# Mutating a nanobody against methylated-DNA--protein-cysteine methyltransferase

The target was methylated-DNA--protein-cysteine methyltransferase from a Bacillota bacterium.

Target sequence: MDRVFLSALESPVGTLRLASTSGGLVKVSLPAEGENGFLAWLALRFPGADLVCSSDENGEFHRQLEEYFQGSRTAFDCRVKVAGSAFTRQVLEETRRIPFGGTASYGEVAAAIGQPLAARAVGRALAANPLPIIIPCHRVIGKGGSLVGFGGGLVLKGWLLAHERRVLYGQPT

Starting nanobody, numbered sequentially along the chain: QVQLQESGGGLVQPGGSLRLSCAASGSTSSILLQGWYRQPPGKQREWVATIFSDDLTFYADSVKGRFAISRDNAKNTVYLQMNDLKPEDTAVYYCNALAGIRESWGQGTQVTVSS

Co-folded model of the target and the binder:
Amino acid sequence: MDRVFLSALESPVGTLRLASTSGGLVKVSLPAEGENGFLAWLALRFPGADLVCSSDENGEFHRQLEEYFQGSRTAFDCRVKVAGSAFTRQVLEETRRIPFGGTASYGEVAAAIGQPLAARAVGRALAANPLPIIIPCHRVIGKGGSLVGFGGGLVLKGWLLAHERRVLYGQPT
Amino acid sequence: QVQLQESGGGLVQPGGSLRLSCAASGSTSSILLQGWYRQPPGKQREWVATIFSDDLTFYADSVKGRFAISRDNAKNTVYLQMNDLKPEDTAVYYCNALAGIRESWGQGTQVTVSS
Repeated sequence: MDRVFLSALESPVGTLRLASTSGGLVKVSLPAEGENGFLAWLALRFPGADLVCSSDENGEFHRQLEEYFQGSRTAFDCRVKVAGSAFTRQVLEETRRIPFGGTASYGEVAAAIGQPLAARAVGRALAANPLPIIIPCHRVIGKGGSLVGFGGGLVLKGWLLAHERRVLYGQPT
Repeated sequence: QVQLQESGGGLVQPGGSLRLSCAASGSTSSILLQGWYRQPPGKQREWVATIFSDDLTFYADSVKGRFAISRDNAKNTVYLQMNDLKPEDTAVYYCNALAGIRESWGQGTQVTVSS
């Protein structure tokens, strides 16, 4: 039986919902997913889990996300636990290497993991990313500079990319 | 590499309008986003607006409703239409472009709003 700690964080992009275990952060739910989507995801991945609401247990994840949105953090070093195929984990790990304020194409991620013909599969793996923002799938874009897709919608993807540029090169007043 | 050149700055009275241009040259086909930043006299550089290749736009609160960013792909040029200008809009305006992890900056164009 797993114990899963749940909390919510208010942010400039709306309410984020977090789930963690003793092994680390396992889910960040974007605002468009809603509470029902968050709970449905947990039911599928942690059936029968003891769900405990606790901001204290998720305090470090809250702090790092708050710092990200405030512009004082450009990289996450909190502990995460991501389940999935070897291919999915490779994609997410390579995605973590994309620097704050930068981007890579789906094809570039595919090439970097040794599977240069797998750009569509990379897209599918990123669509299933349980830890958006923390694992920065918003930094992966189409060839030619297009946004293509994002689990939280293209407006949120654009906002995150623009936010990172604002932090690097200028502070909103 | 992408090279950027701003133009269109100048002196204008409060309530007036200017249009800034940012012409891009070089390897422009992979630009994801372009933006405008400004550095007021004696202050830190601040963000003004961003436009994505998909025409999605974002604005700083201080300029929202008064400024409009747009793009002409045939000319590889991004514009900043500045309306209802105020003295606090006085700054050197810089354009910026991002392609991958590479960024480019223009040289800047002065905007002065003064009676």

All complexes were computed, so both structures and binding outcomes are predictions rather than measurements.

## Step 1: F52R/D54Y/G100I

In the binder's CDR2, F52 lay against target L147, G158, L161 and A162, and D54 hydrogen-bonded to the L147 backbone. In CDR3, the G100 backbone hydrogen-bonded to target T103. The triple mutant came out far behind the starting design in the prediction. It had no reliable pose, perhaps partly because arginine brought charge into a hydrophobic patch.

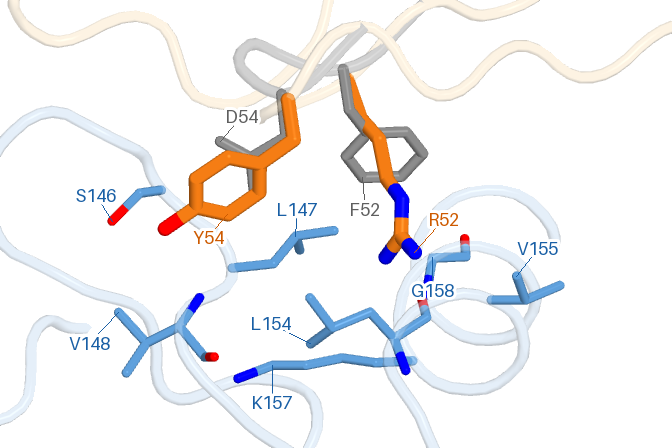
F52R and D54Y overlaid on the earlier pose, with old side chains gray, new ones orange and target residues, including L147 and G158, blue. In every panel, a dashed line is a polar contact in that particular model; only those that persist from model to model count as bonds in the text.

## Step 2: S29D/L33Y/F58Y

In CDR1, S29 grazed target G144 and L33 leaned on target R165, while F58 in CDR2 covered target G158 and W159. Together the mutations were predicted to be very harmful. No dependable complex emerged to show which was responsible.

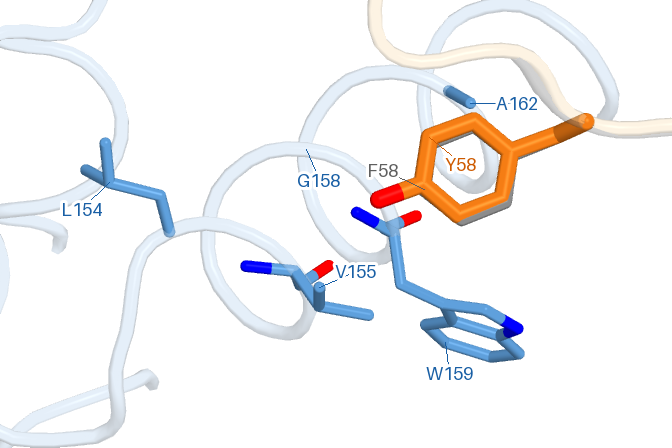
F58Y superimposed on the earlier pose, near target G158, W159 and A162.

## Step 3: F52W

This mutation enlarged the binder ring that sat between target loop residue L147 and the helix carrying G158, L161 and A162. The modelled interaction got much weaker. The nanobody could not be placed with confidence, suggesting that the space was too tight for an indole.

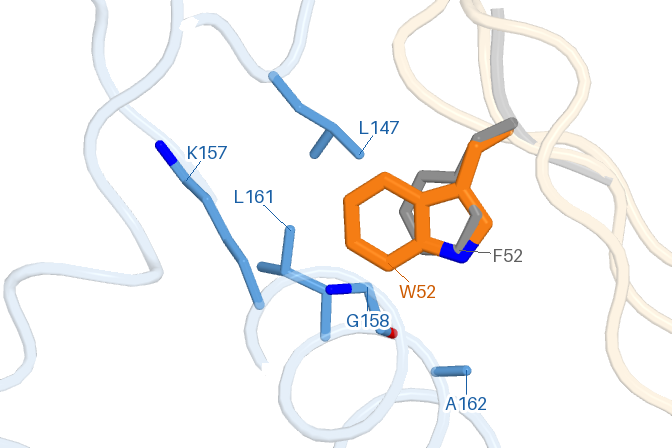
F52W laid onto the earlier pose, among target L147, G158, L161 and A162.

## Step 4: L32N/T50K/D54S

Binder L32, in CDR1, touched target I141, G145 and L147. In CDR2, T50 met target A162 and D54 held the L147 backbone. This variant fell far behind the incumbent, still the starting design, in the prediction. Its pose was uncertain, though a long, charged lysine plausibly fitted poorly against the helix.

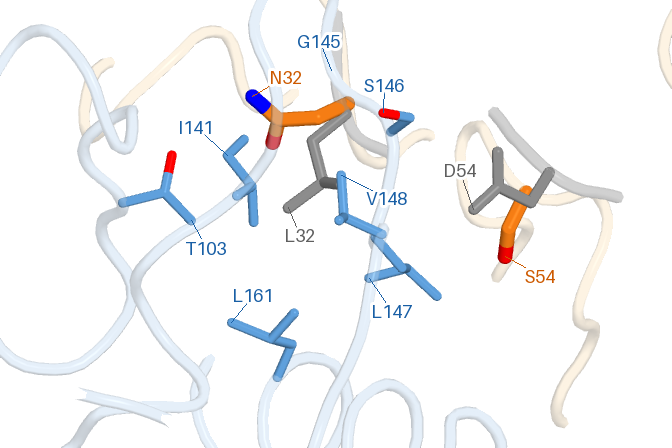
L32N and D54S on the earlier pose, with target I141, G145 and L147.

## Step 5: G100I

Binder G100, whose main chain paired with that of target strand residue T103, was now changed alone. Isoleucine was predicted to be very harmful. No convincing pose remained, possibly because a β-branched side chain disturbed the geometry of that pairing.

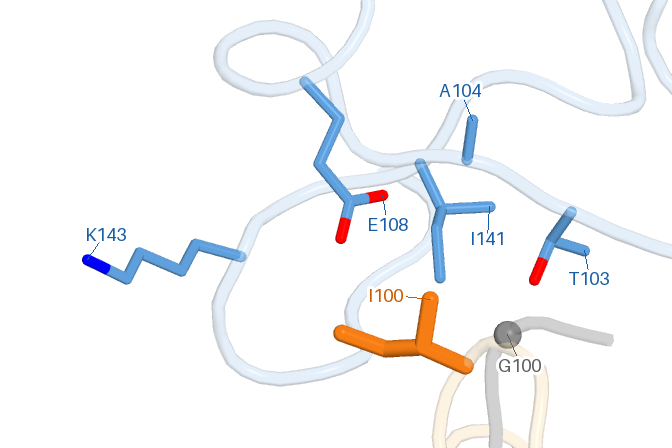
G100I beside target T103, E108 and I141.

## Step 6: S53F

S53 in CDR2 hydrogen-bonded to the backbone of target G145. With phenylalanine there, the modelled interaction became far weaker. The binder found no settled position, and a likely reason is that the ring offered this glycine-rich loop no hydrogen bond.

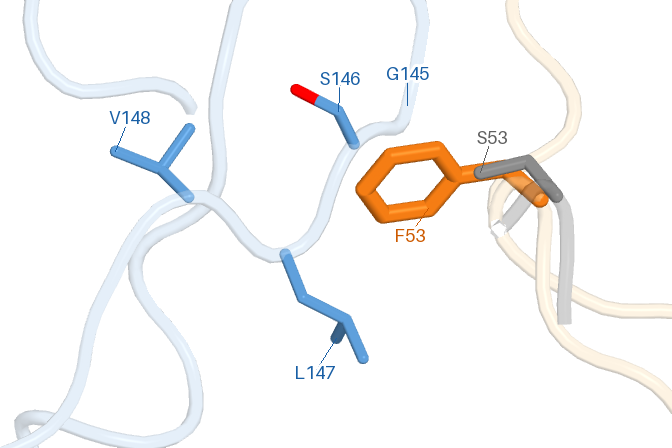
S53F overlaid on the earlier pose, by target G145, S146 and L147.

## Step 7: L32N/F52V/E103L

Binder L32 and F52 both contacted target L147, while E103 in CDR3 lay against target Y169 and hydrogen-bonded to it. The prediction put the combination far behind. There was no trustworthy pose, but reduced hydrophobic packing and a missing polar partner for Y169 may both have contributed.

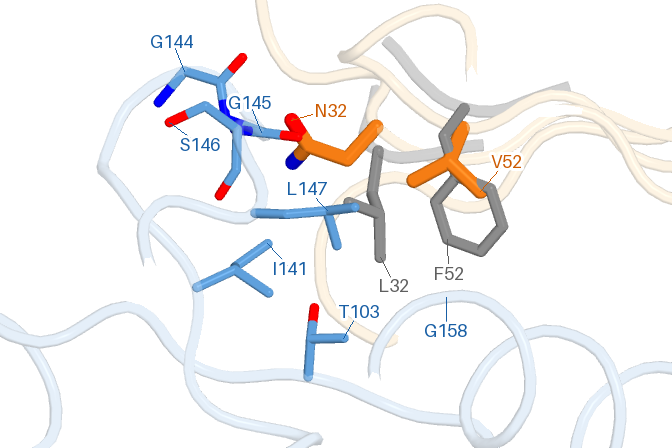
L32N and F52V on the earlier pose, near target I141, L147 and G158.

## Step 8: F58H

The binder's F58 rested on the target helix at G158 and W159. Histidine weakened the modelled interaction sharply. No clear binding mode survived, which suggests that a smaller, more polar ring was a poor cover for this surface.

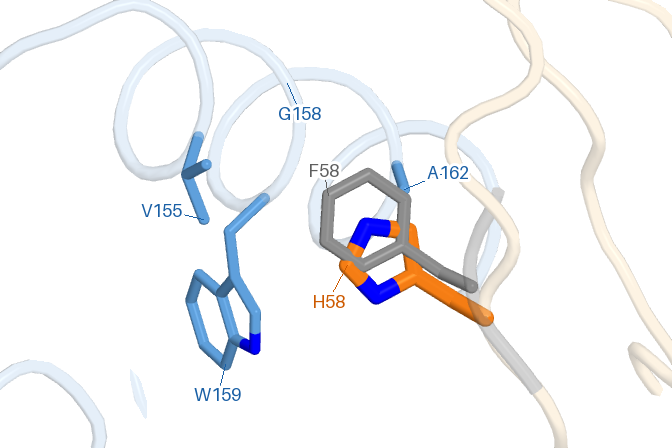
F58H with target V155, G158, W159 and A162.

## Step 9: I101M

I101 in CDR3 sat against target loop residue P99. The swap to methionine was predicted to be highly harmful. The pose became unreliable, and that modest original contact does not readily explain so large an effect.

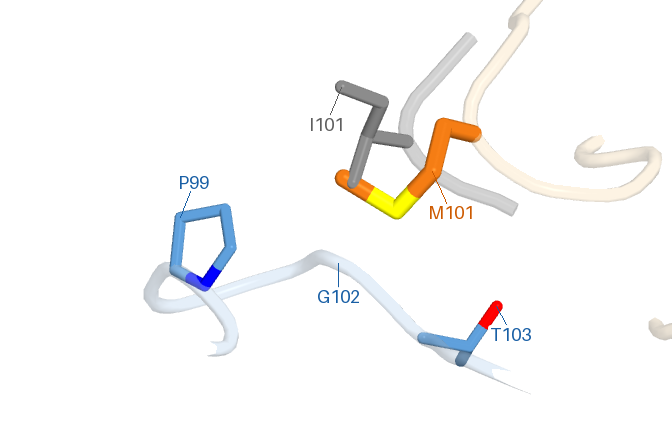
I101M near target P99, G102 and T103.

## Step 10: S53R/D54E/E103D

Binder S53 and D54 hydrogen-bonded to the target backbone at G145 and L147, and binder E103 engaged target Y169. This variant came out far ahead in the prediction and became the incumbent.

R53 now bonded to the backbone of target G144, while E54 kept the L147 bond and added packing against S146. D103 retained Y169 and formed a salt bridge with target R165, and binder F58 gained contact with target A162. Better coverage of the loop and the new charge pair were plausible causes, although no mutation could be credited alone.

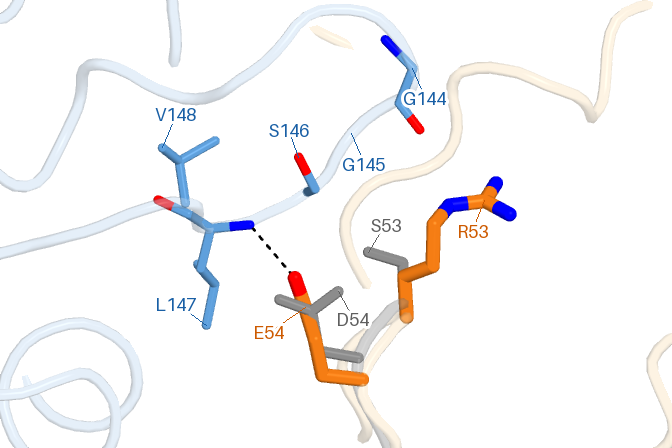
S53R and D54E along target G144, G145, S146 and L147.

## Step 11: T50K

In the new incumbent, binder T50 still touched target A162. Lysine made the modelled interaction much weaker. No credible complex formed, probably because a long cation was crowded against the helix near target R165 and R166.

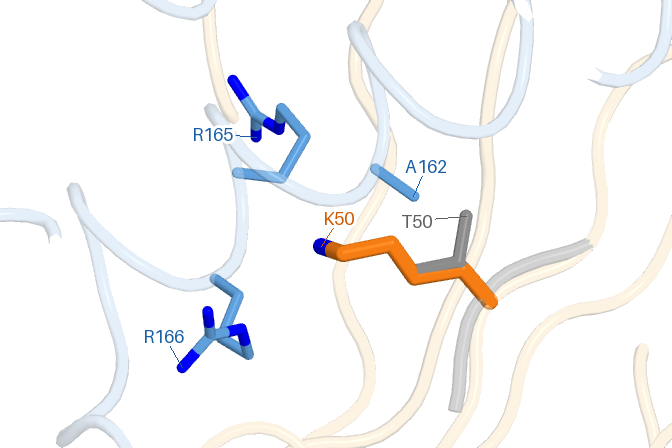
T50K laid onto the earlier pose, facing target A162, R165 and R166.

## Step 12: E54D/G100N/D103E

Two reversions accompanied a change at G100, the binder's backbone partner for target T103. Binder E54 had contacted target S146 and L147, and binder D103 had held R165 and Y169. The set was predicted to be very harmful and was dropped.

D54 preserved the loop contacts, but N100 only brushed target T103, losing the backbone bonds. E103 kept the salt bridge without the Y169 hydrogen bond, and packing shifted elsewhere. The lost hydrogen bonds seem the likeliest explanation.

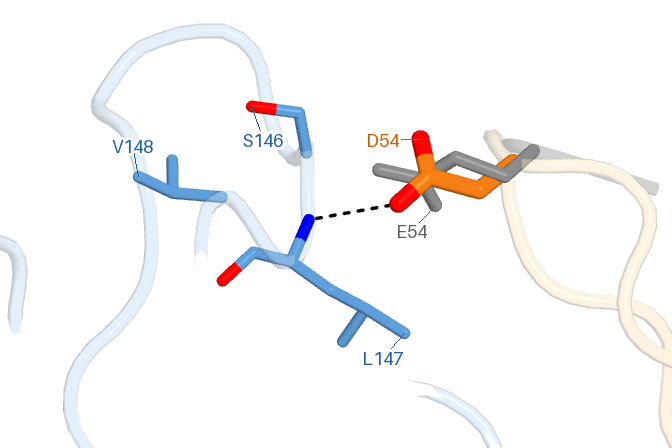
E54D beside target S146, L147 and V148.

## Step 13: L32A

This mutation trimmed the CDR1 leucine that contacted target I141, G145 and L147. The modelled interaction got stronger, and the variant became the incumbent. A32 made only glancing contact with target T103, I141 and G145, while binder R53 gained packing against G145. Removing bulk may have let CDR2 settle onto the target loop.

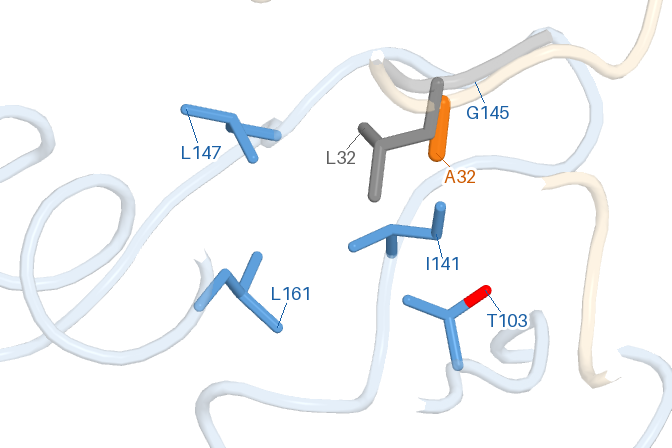
L32A with target T103, I141, G145 and L147.

## Step 14: A32N/L56N/D103Y

Binder A32 skimmed the target around I141, L56 in CDR2 touched target V155, and D103 linked target R165 and Y169. The mutant finished far behind in the prediction. Its placement was unresolved, but tyrosine could not supply the salt bridge, and asparagine may have suited neither nonpolar neighbourhood.

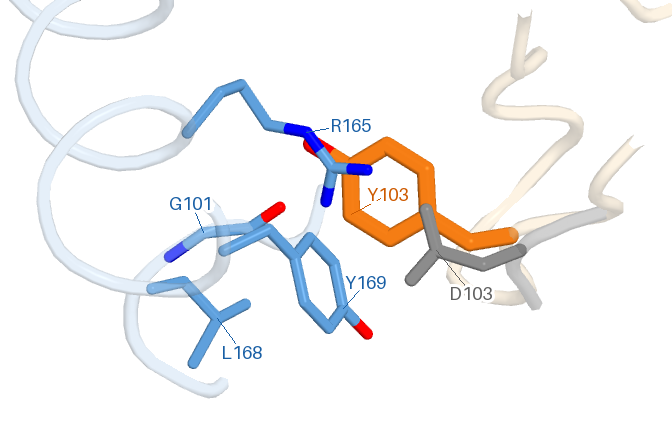
D103Y superimposed on the earlier pose, near target R165, L168 and Y169.

## Step 15: G100Q

Binder G100 still hydrogen-bonded through its backbone to target T103. Glutamine was predicted to be harmless but no real help, so the incumbent stayed. Q100 kept both backbone bonds and reached target E108, adding packing and a hydrogen bond. Glycine was thus dispensable, apparently provided that the pairing survived. The contacts do not explain why the additions brought no gain.

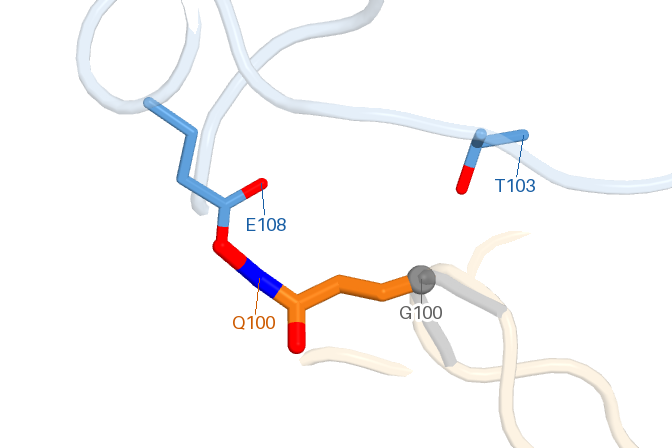
G100Q with target T103 and E108.

## Step 16: F52L/F58S/D103M

Binder F52 contacted target L147, G158 and L161, F58 covered target G158, W159 and A162, and D103 held R165 and Y169. Replacing all three left the modelled interaction far weaker. No well-defined pose remained, consistent with removing two aromatic rings and a charge pair at once.

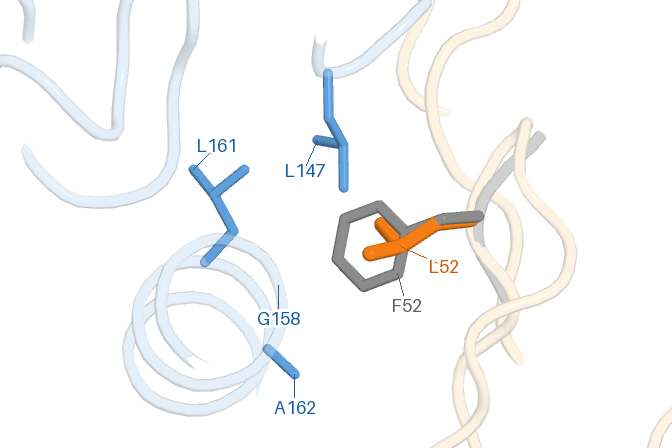
F52L on the earlier pose, among target L147, G158, L161 and A162.

## The final design and what the target wants

The best design was the step 13 incumbent, L32A/S53R/D54E/E103D. It came out far ahead of the start in the prediction, with a confidently modelled interface.

Final sequence: QVQLQESGGGLVQPGGSLRLSCAASGSTSSIALQGWYRQPPGKQREWVATIFREDLTFYADSVKGRFAISRDNAKNTVYLQMNDLKPEDTAVYYCNALAGIRDSWGQGTQVTVSS

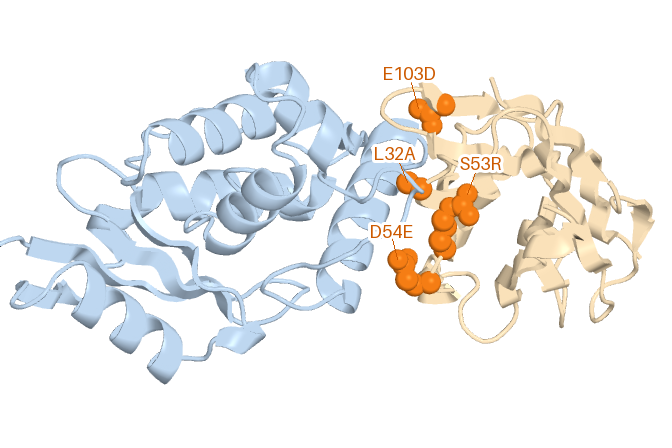
The whole final complex, with the target pale blue, the binder pale orange and side chains that differ from the start as orange spheres.

The predictions favor phenylalanines at binder positions 52 and 58 against the target helix around G158, with a compact T50 beside A162. Along the target's G144–L147 loop they favor side chains that hydrogen-bond to backbone, as R53 and E54 did, with a small alanine at binder position 32. Binder D103 suited target R165 and Y169, although its benefit was seen only together with R53 and E54.

CDR3 did best with isoleucine at 101 and with glycine or glutamine at 100, preserving the pairing with target T103. Binder N96 and L98 also met target R165, and framework Y37, R45, W47 and W105 gathered around target Y169 and G170, but none of these was varied.

The clearest things to avoid, each predicted to be very harmful alone, are lysine at binder position 50, tryptophan at 52, phenylalanine at 53, histidine at 58, isoleucine at 100 and methionine at 101.